The target was a lipocalin-like domain-containing protein from Pseudomonadota, possibly a single domain of it. The binding site combined strands and loops and was rich in acidic side chains. The binder was a 113-residue nanobody, numbered sequentially along its chain rather than by an antibody convention. All structures and outcomes here were computed, not measured, and real binding may differ.

Target sequence: MKNAIFLILTLAASSLSFADHHSLTLEAREAQTEWTITSIDLISTESVITVERDAGEEGRTYVSYHLSYDNNGNGGTYTANARGYVDANTVTSAYAAGVWNRDGILVIMDEIVSHSDGTKTVGRITINPLERTMVMVQYTLD

Starting binder: DVQLQASGGGSVQAGGSLRLSCVASQNIKKFYALGWYRQVPGSQRERVALIVYDGPSYAGSVEGRFTISRDNAKNSIYLQMNNLKPEDSAVYYCRAKNANEYWGQGTQVTVSS

A model of the two together, with the target as the first chain:
Amino acid sequence: MKNAIFLILTLAASSLSFADHHSLTLEAREAQTEWTITSIDLISTESVITVERDAGEEGRTYVSYHLSYDNNGNGGTYTANARGYVDANTVTSAYAAGVWNRDGILVIMDEIVSHSDGTKTVGRITINPLERTMVMVQYTLD
Amino acid sequence: DVQLQASGGGSVQAGGSLRLSCVASQNIKKFYALGWYRQVPGSQRERVALIVYDGPSYAGSVEGRFTISRDNAKNSIYLQMNNLKPEDSAVYYCRAKNANEYWGQGTQVTVSS
């Protein structure tokens, strides 16, 4: 008598839902926003660029960018501090760090942002000193 | 796709309280702005309360009486409404905003004098 071998395939197809700390997912957090440059301060060791944006009922935000230069002066690192004034009683904050480079007269910046609500975002920024504008796109970092 | 389900409306006498709830079908941490708006027939929808990041703000007519809050674990946004007035009668809508904007279906609040 040849007995059939019953192979019990227990498919432990576990959908592991562990956070993958070695890959990143970027989802758009805001539509592209436009900001006004309020000052550019040229200091021998850095440049300081300040901007503001009025988002109506979402409030007004100010940011200061502190750009350090690399060896050739066409790029480097930066830090930023942001303060959002939502109304007379409510203030938010964020801190950013990133890298920058020139593209002609434009300053291109890429950053990671730590918001006061504990969320993290990634930003791509273009500063146009001639037009006095900054354009920003932000993505949620998970 | 994101869906918002508003609830907690009803009828109450002036001076009473109600708590509105809005449950999202997705993680509310992905939205930078969460809020409640209200509309009376024949008028434009008006802001009642917002959370922009972690900063709540209120329309002047409700400040001190209404409190907006969130519970990320329950994917929920709340509006605690105290000392209600007949002027607060409206349909209340929750909103969640990131690069897109999503609205709840509304919940009716009626305050009788």

At the outset, the binder's Arg47, Arg95 and Lys97 formed salt bridges with the target's Glu57 and Glu58, while its CDR2 loop lay along target residues including Val86, Asp87 and Ser116. Each variant was built on the best design so far, called the working design.

## Variant 1: positions 28 and 33

Introducing p.Ile28Leu and p.Ala33Ser, both in CDR1, was predicted to improve binding. Binder residue 28 made no lasting target contact in either form. Ala33 had only grazed the target's Glu58, whereas Ser33 rested against it and formed a hydrogen bond, as suits a hydroxyl facing a carboxylate. The binder's Tyr32 lost its own bond to Glu58, and its Ser57 gained one to target Asp87. The new serine bond plausibly helped, although this pairing could not apportion credit. Both substitutions entered the working design.

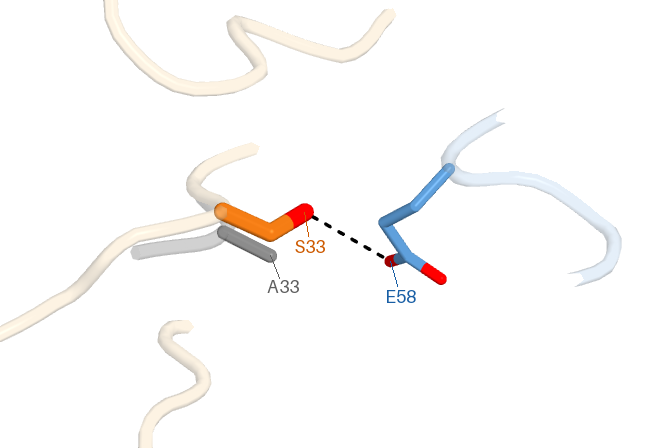
The p.Ala33Ser substitution is shown beside target Glu58, with the old side chain gray, the new one orange and the target blue. In every panel, a dashed line is a polar contact in that particular model; the text goes by what most predictions agree on, which may be fewer bonds.

## Variant 2: positions 52 and 98

When p.Val52Leu and p.Asn98Leu were tested together, the prediction put them far behind the working design. Val52 in CDR2 had nestled against the target's Glu58 and Val86, while Asn98 in CDR3 had brushed target residues Ala28, Arg29 and Glu30. The variant could not be placed reliably on the target. A longer side chain might have crowded position 52, or leucine might have suited the charged surroundings of position 98 poorly. Neither was kept.

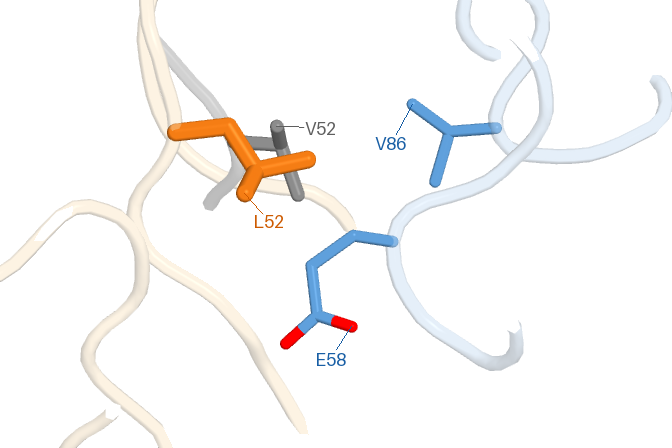
The p.Val52Leu substitution is shown with target Glu58 and Val86.

## Variant 3: positions 29 and 33

Together, p.Lys29Ser and p.Ser33Ala likely made a much looser binder, and were discarded. In CDR1, Lys29 had leaned on the target's Thr119 and Ser33 had bonded to its Glu58. No trustworthy complex emerged afterwards. Alanine lacks the hydroxyl needed for that bond, and serine has less reach than lysine. Because the starting design had tolerated Ala33, the lost hydroxyl was probably not the whole explanation.

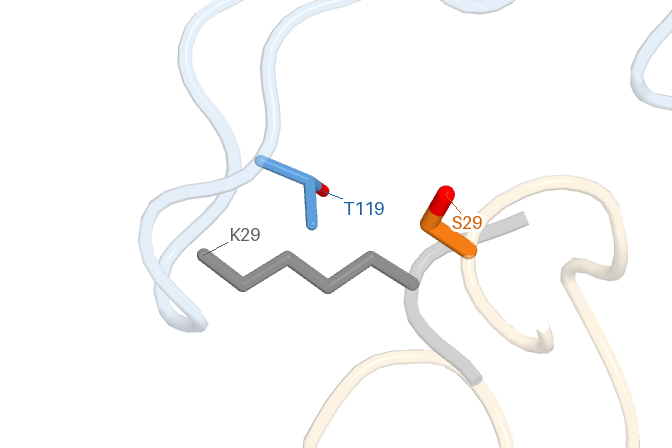
The p.Lys29Ser substitution is shown with target Thr119.

## Variant 4: position 52

For p.Val52Ser, the computed call was that binding fell sharply. Valine had supplied a compact nonpolar surface against the target's Val86 and Glu58, and with serine the binder had no dependable placement. A smaller, polar side chain presumably left that space poorly filled. Val52 stayed.

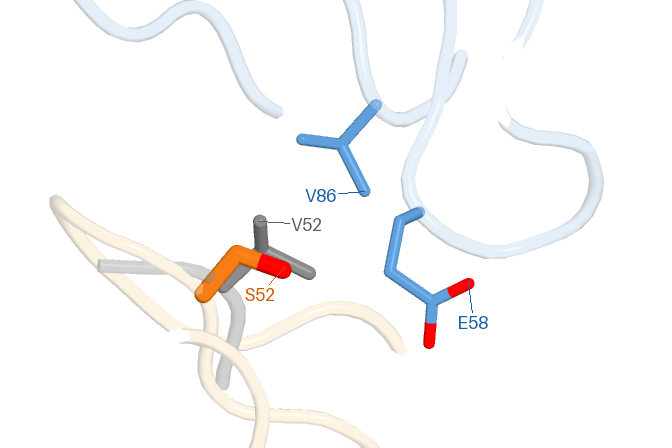
The p.Val52Ser substitution is shown with target Glu58 and Val86.

## Variant 5: position 57

In the p.Ser57Tyr variant, predicted recognition of the target was far poorer than in the working design. Ser57 in CDR2 had touched the target's Val86 and hydrogen-bonded to its Asp87, but the variant's binding position was unresolved. Tyrosine also carries a hydroxyl, though at the far end of a bulky ring, where it probably could not reproduce serine's close bond. Ser57 was retained.

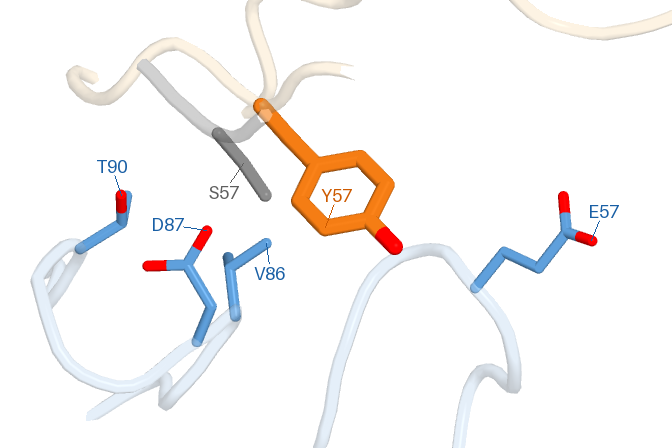
The p.Ser57Tyr substitution is shown with target Glu57, Val86, Asp87 and Thr90.

## Variant 6: position 100

The p.Asn100Gly substitution was predicted to be affinity-enhancing, and it joined the working design. This CDR3 position had no persistent target contact before or after, so the contacts did not explain the gain. Glycine permits backbone angles that other residues resist, and may have eased the loop next to binder Ala99, whose backbone bonded to that of target Arg29.

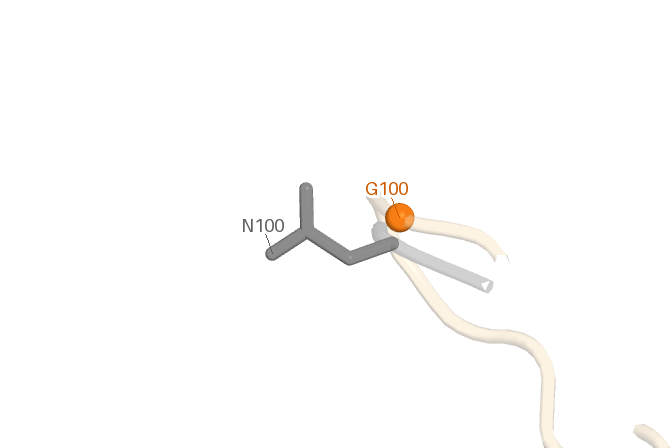
The p.Asn100Gly substitution is shown, with no target residue close enough to draw.

## Variant 7: position 28

Introducing p.Leu28Ile, a return to the starting residue, was expected to weaken binding. Neither isomer held a contact with the target, but the binder's neighboring Lys29 lost touch with target Thr119. Isoleucine branches closer to the backbone and may have shifted CDR1. This single reversal suggested that Leu28 was useful in its own right, and the leucine stayed.

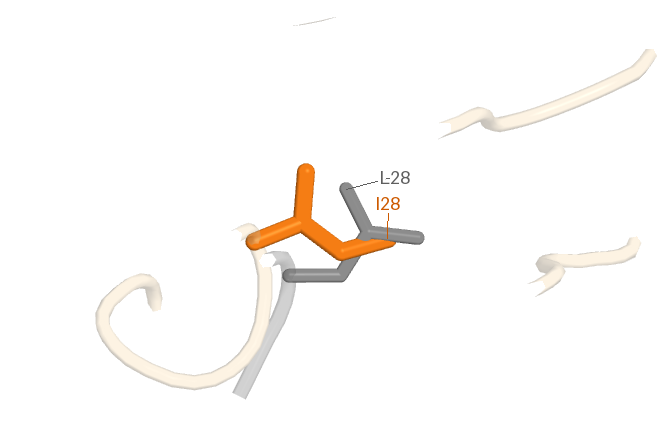
The p.Leu28Ile substitution is shown, with no target residue near enough to appear.

## Variant 8: position 29

When p.Lys29Thr was tested, it came out about level with the working design in the prediction. Threonine lay against the target's Thr119 just as lysine had, which suggested that the contact required neither positive charge nor a long side chain. With no clear gain, Lys29 remained.

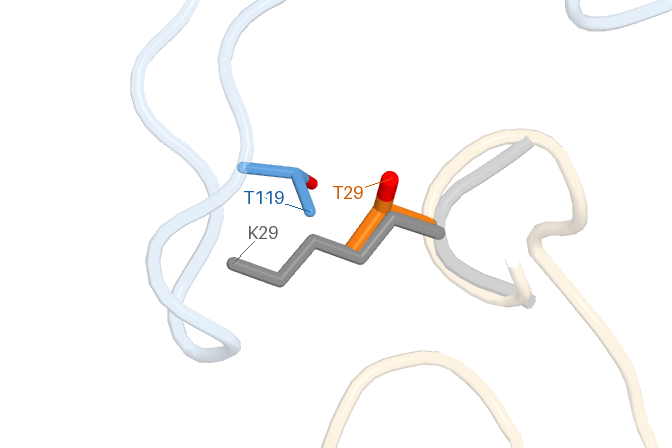
The p.Lys29Thr substitution is shown with target Thr119.

## Variant 9: position 52

The p.Val52Ile substitution likely made the binder much looser. Isoleucine still met the target's Glu58 and Val86, and the binder's Tyr32 gained a hydrogen bond to Glu58. However, binder Ser33 no longer sat snugly against Glu58, and binder Leu50 lost contact with target Glu57. One extra carbon may have displaced these neighbors. Alongside the serine and leucine variants, this pointed to a space closely matched to valine, which was kept.

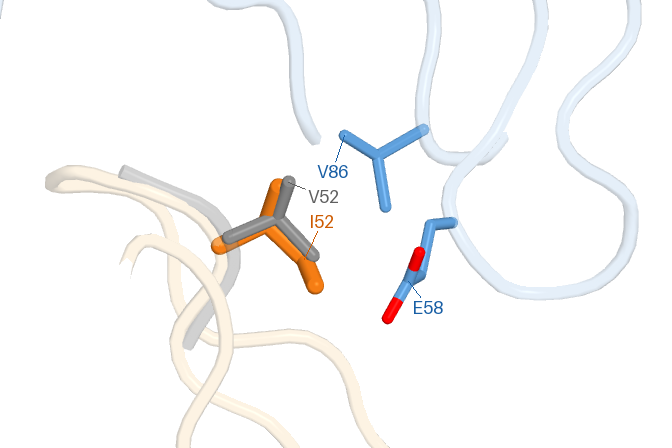
The p.Val52Ile substitution is shown with target Glu58 and Val86.

## Variant 10: positions 54 and 57

For p.Asp54Tyr with p.Ser57Ile, the call was a steep drop in predicted binding. Asp54 had hydrogen-bonded to the target's Ser116 and lain against both it and Asp117, while Ser57 had bonded to target Asp87. The variant yielded no credible bound arrangement. Both substitutions put bulkier, more hydrophobic groups in place of short polar ones in CDR2, and isoleucine's side chain cannot hydrogen-bond. Either could have been responsible, and both were dropped.

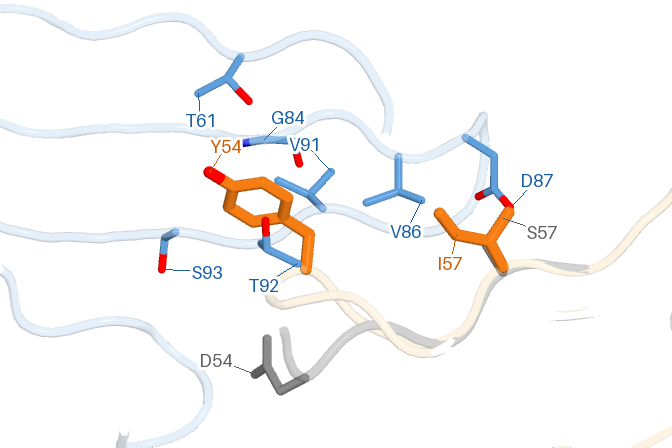
The p.Asp54Tyr and p.Ser57Ile variant is laid onto the earlier design's pose, with target residues including Val86, Asp87 and Thr92.

## Variant 11: position 54

In the p.Asp54Arg variant, modelled recognition was much poorer than in the working design. Arginine might have seemed a natural partner for the target's Asp117, yet the binder could no longer be positioned with any certainty. Aspartate's short reach and its bond to target Ser116 apparently mattered more than opposite charge, a reading also consistent with the tyrosine variant. Asp54 stayed.

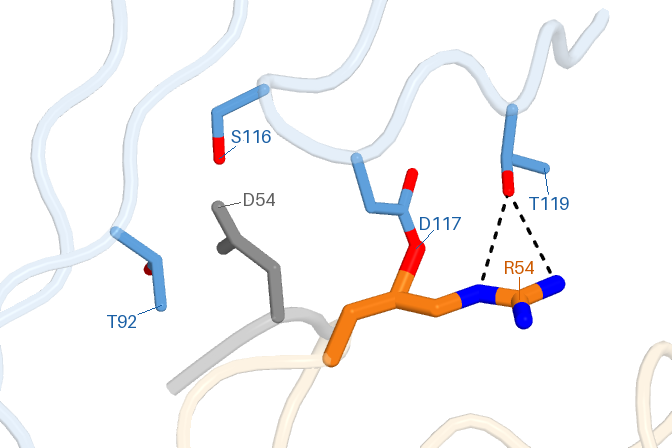
The p.Asp54Arg substitution is shown with target Thr92, Ser116, Asp117 and Thr119.

## Variant 12: positions 31 and 53

The pair p.Phe31Tyr and p.Tyr53Trp was predicted to be strongly affinity-reducing, and was set aside. Phe31 in CDR1 had skimmed the target's Arg29, and tyrosine there made no stable contact. In CDR2, Trp53 kept tyrosine's contacts with target Arg29 and His115 but exchanged Asp117 for Thr92. The binder's Tyr32 also settled against target Glu58. The larger ring may have fitted less well, but these modest shifts did not fully explain the loss or single out either substitution.

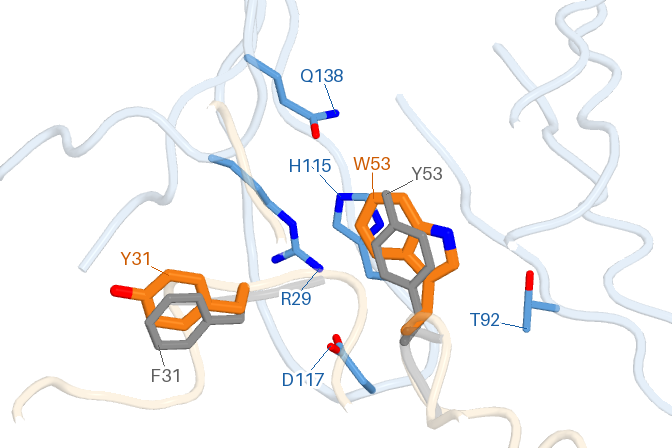
The p.Tyr53Trp and p.Phe31Tyr substitutions are shown with target Arg29, Thr92, His115, Asp117 and Gln138.

## Variant 13: positions 30 and 32

Introducing p.Lys30Arg and p.Tyr32Arg into CDR1 was expected to weaken binding greatly. Arg30 preserved lysine's salt bridge to the target's Glu27. Tyr32 had rested on target Arg29 and Glu30, hydrogen-bonding to the latter. Arg32 formed salt bridges with Glu30 and Glu58, but lost the Arg29 contact and came close to the target's Arg53. The binder's Asp54 also lost its close fit against target Ser116. Repulsion between the arginines and the loss of the aromatic ring may have outweighed the new bridges, although neither substitution was tested alone. Neither was carried forward.

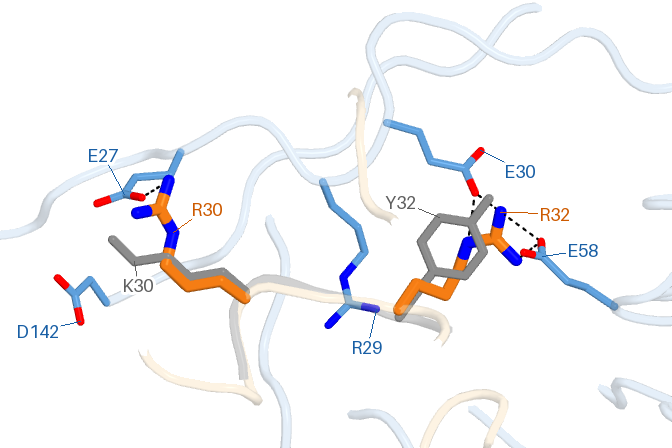
The p.Tyr32Arg and p.Lys30Arg substitutions are shown with target Glu27, Arg29, Glu30, Glu58 and Asp142.

## Variant 14: position 55

When p.Gly55Leu was tested, its predicted binding fell behind that of the working design. Glycine in CDR2 had hardly reached the target's Thr90 and Thr92. Leucine pressed against both, and binder Tyr53 gained contact with Thr92. However, binder Asp54 lost its hydrogen bond and contact with target Ser116, and binder Lys29 left target Thr119. The added bulk seemed to move the loop at the expense of better interactions, and Gly55 was retained.

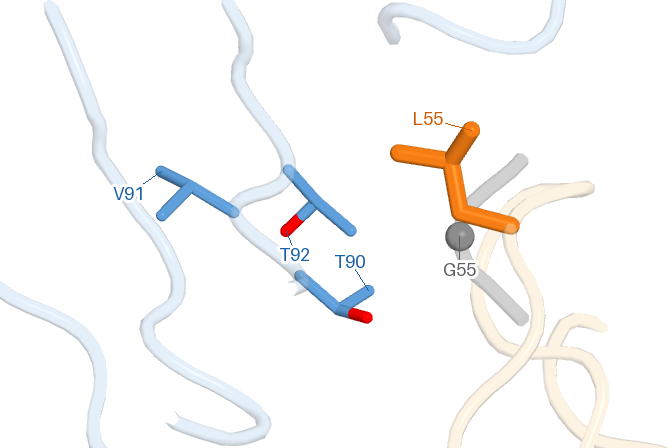
The p.Gly55Leu substitution is shown with target Thr90, Val91 and Thr92.

## Variant 15: position 56

The p.Pro56Leu substitution likely made a tighter binder, and it was adopted. This CDR2 position kept its backbone hydrogen bond to the target's Thr90, while the binder's framework Glu63 lost a bond to target Asn89. No new contact accounted for the gain. Removing proline's constraining ring may have let the loop settle more comfortably.

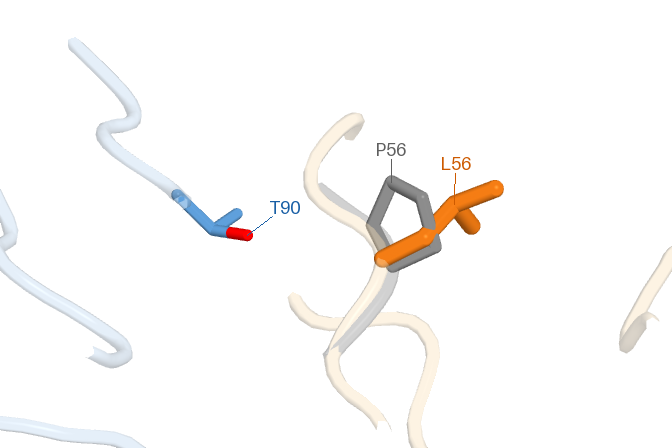
The p.Pro56Leu substitution is shown with target Thr90.

## The resulting design

The best design carried p.Ile28Leu, p.Ala33Ser, p.Pro56Leu and p.Asn100Gly. It was predicted to bind far better than the starting nanobody, with a confidently modelled interface.

Final binder: DVQLQASGGGSVQAGGSLRLSCVASQNLKKFYSLGWYRQVPGSQRERVALIVYDGLSYAGSVEGRFTISRDNAKNSIYLQMNNLKPEDSAVYYCRAKNAGEYWGQGTQVTVSS

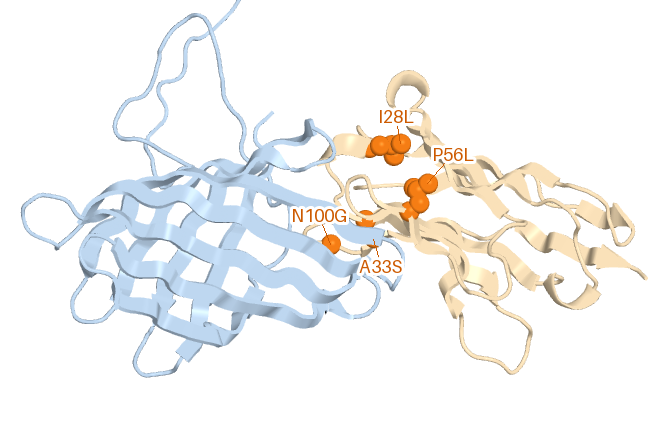
The whole final complex is shown with the target pale blue, the binder pale orange and the side chains that differ from the start as orange spheres.

## What this target wants

The predictions favored surrounding the target's Glu58 with binder Arg95 and Lys97 for charge, Ser33 for a hydrogen bond and Val52 for a close nonpolar fit. The binder's Tyr37, Arg47 and Leu50 covered target Glu57, while its Lys30, Tyr32, Asn98 and Ala99 held the target loop from Glu27 to Glu30. Several of these residues were never varied, so their roles rested on modelled contacts alone.

In CDR2, the predictions favored short polar side chains, with Asp54 bonding to target Ser116 and Ser57 to target Asp87, alongside Tyr53 and an unencumbered Gly55. They also favored Leu28, Leu56 and Gly100, perhaps for loop shape, while binder position 29 accepted lysine or threonine. They argued against resizing Val52, adding bulk at binder positions 54, 55 or 57, and adding arginine merely because an acidic target residue lay nearby.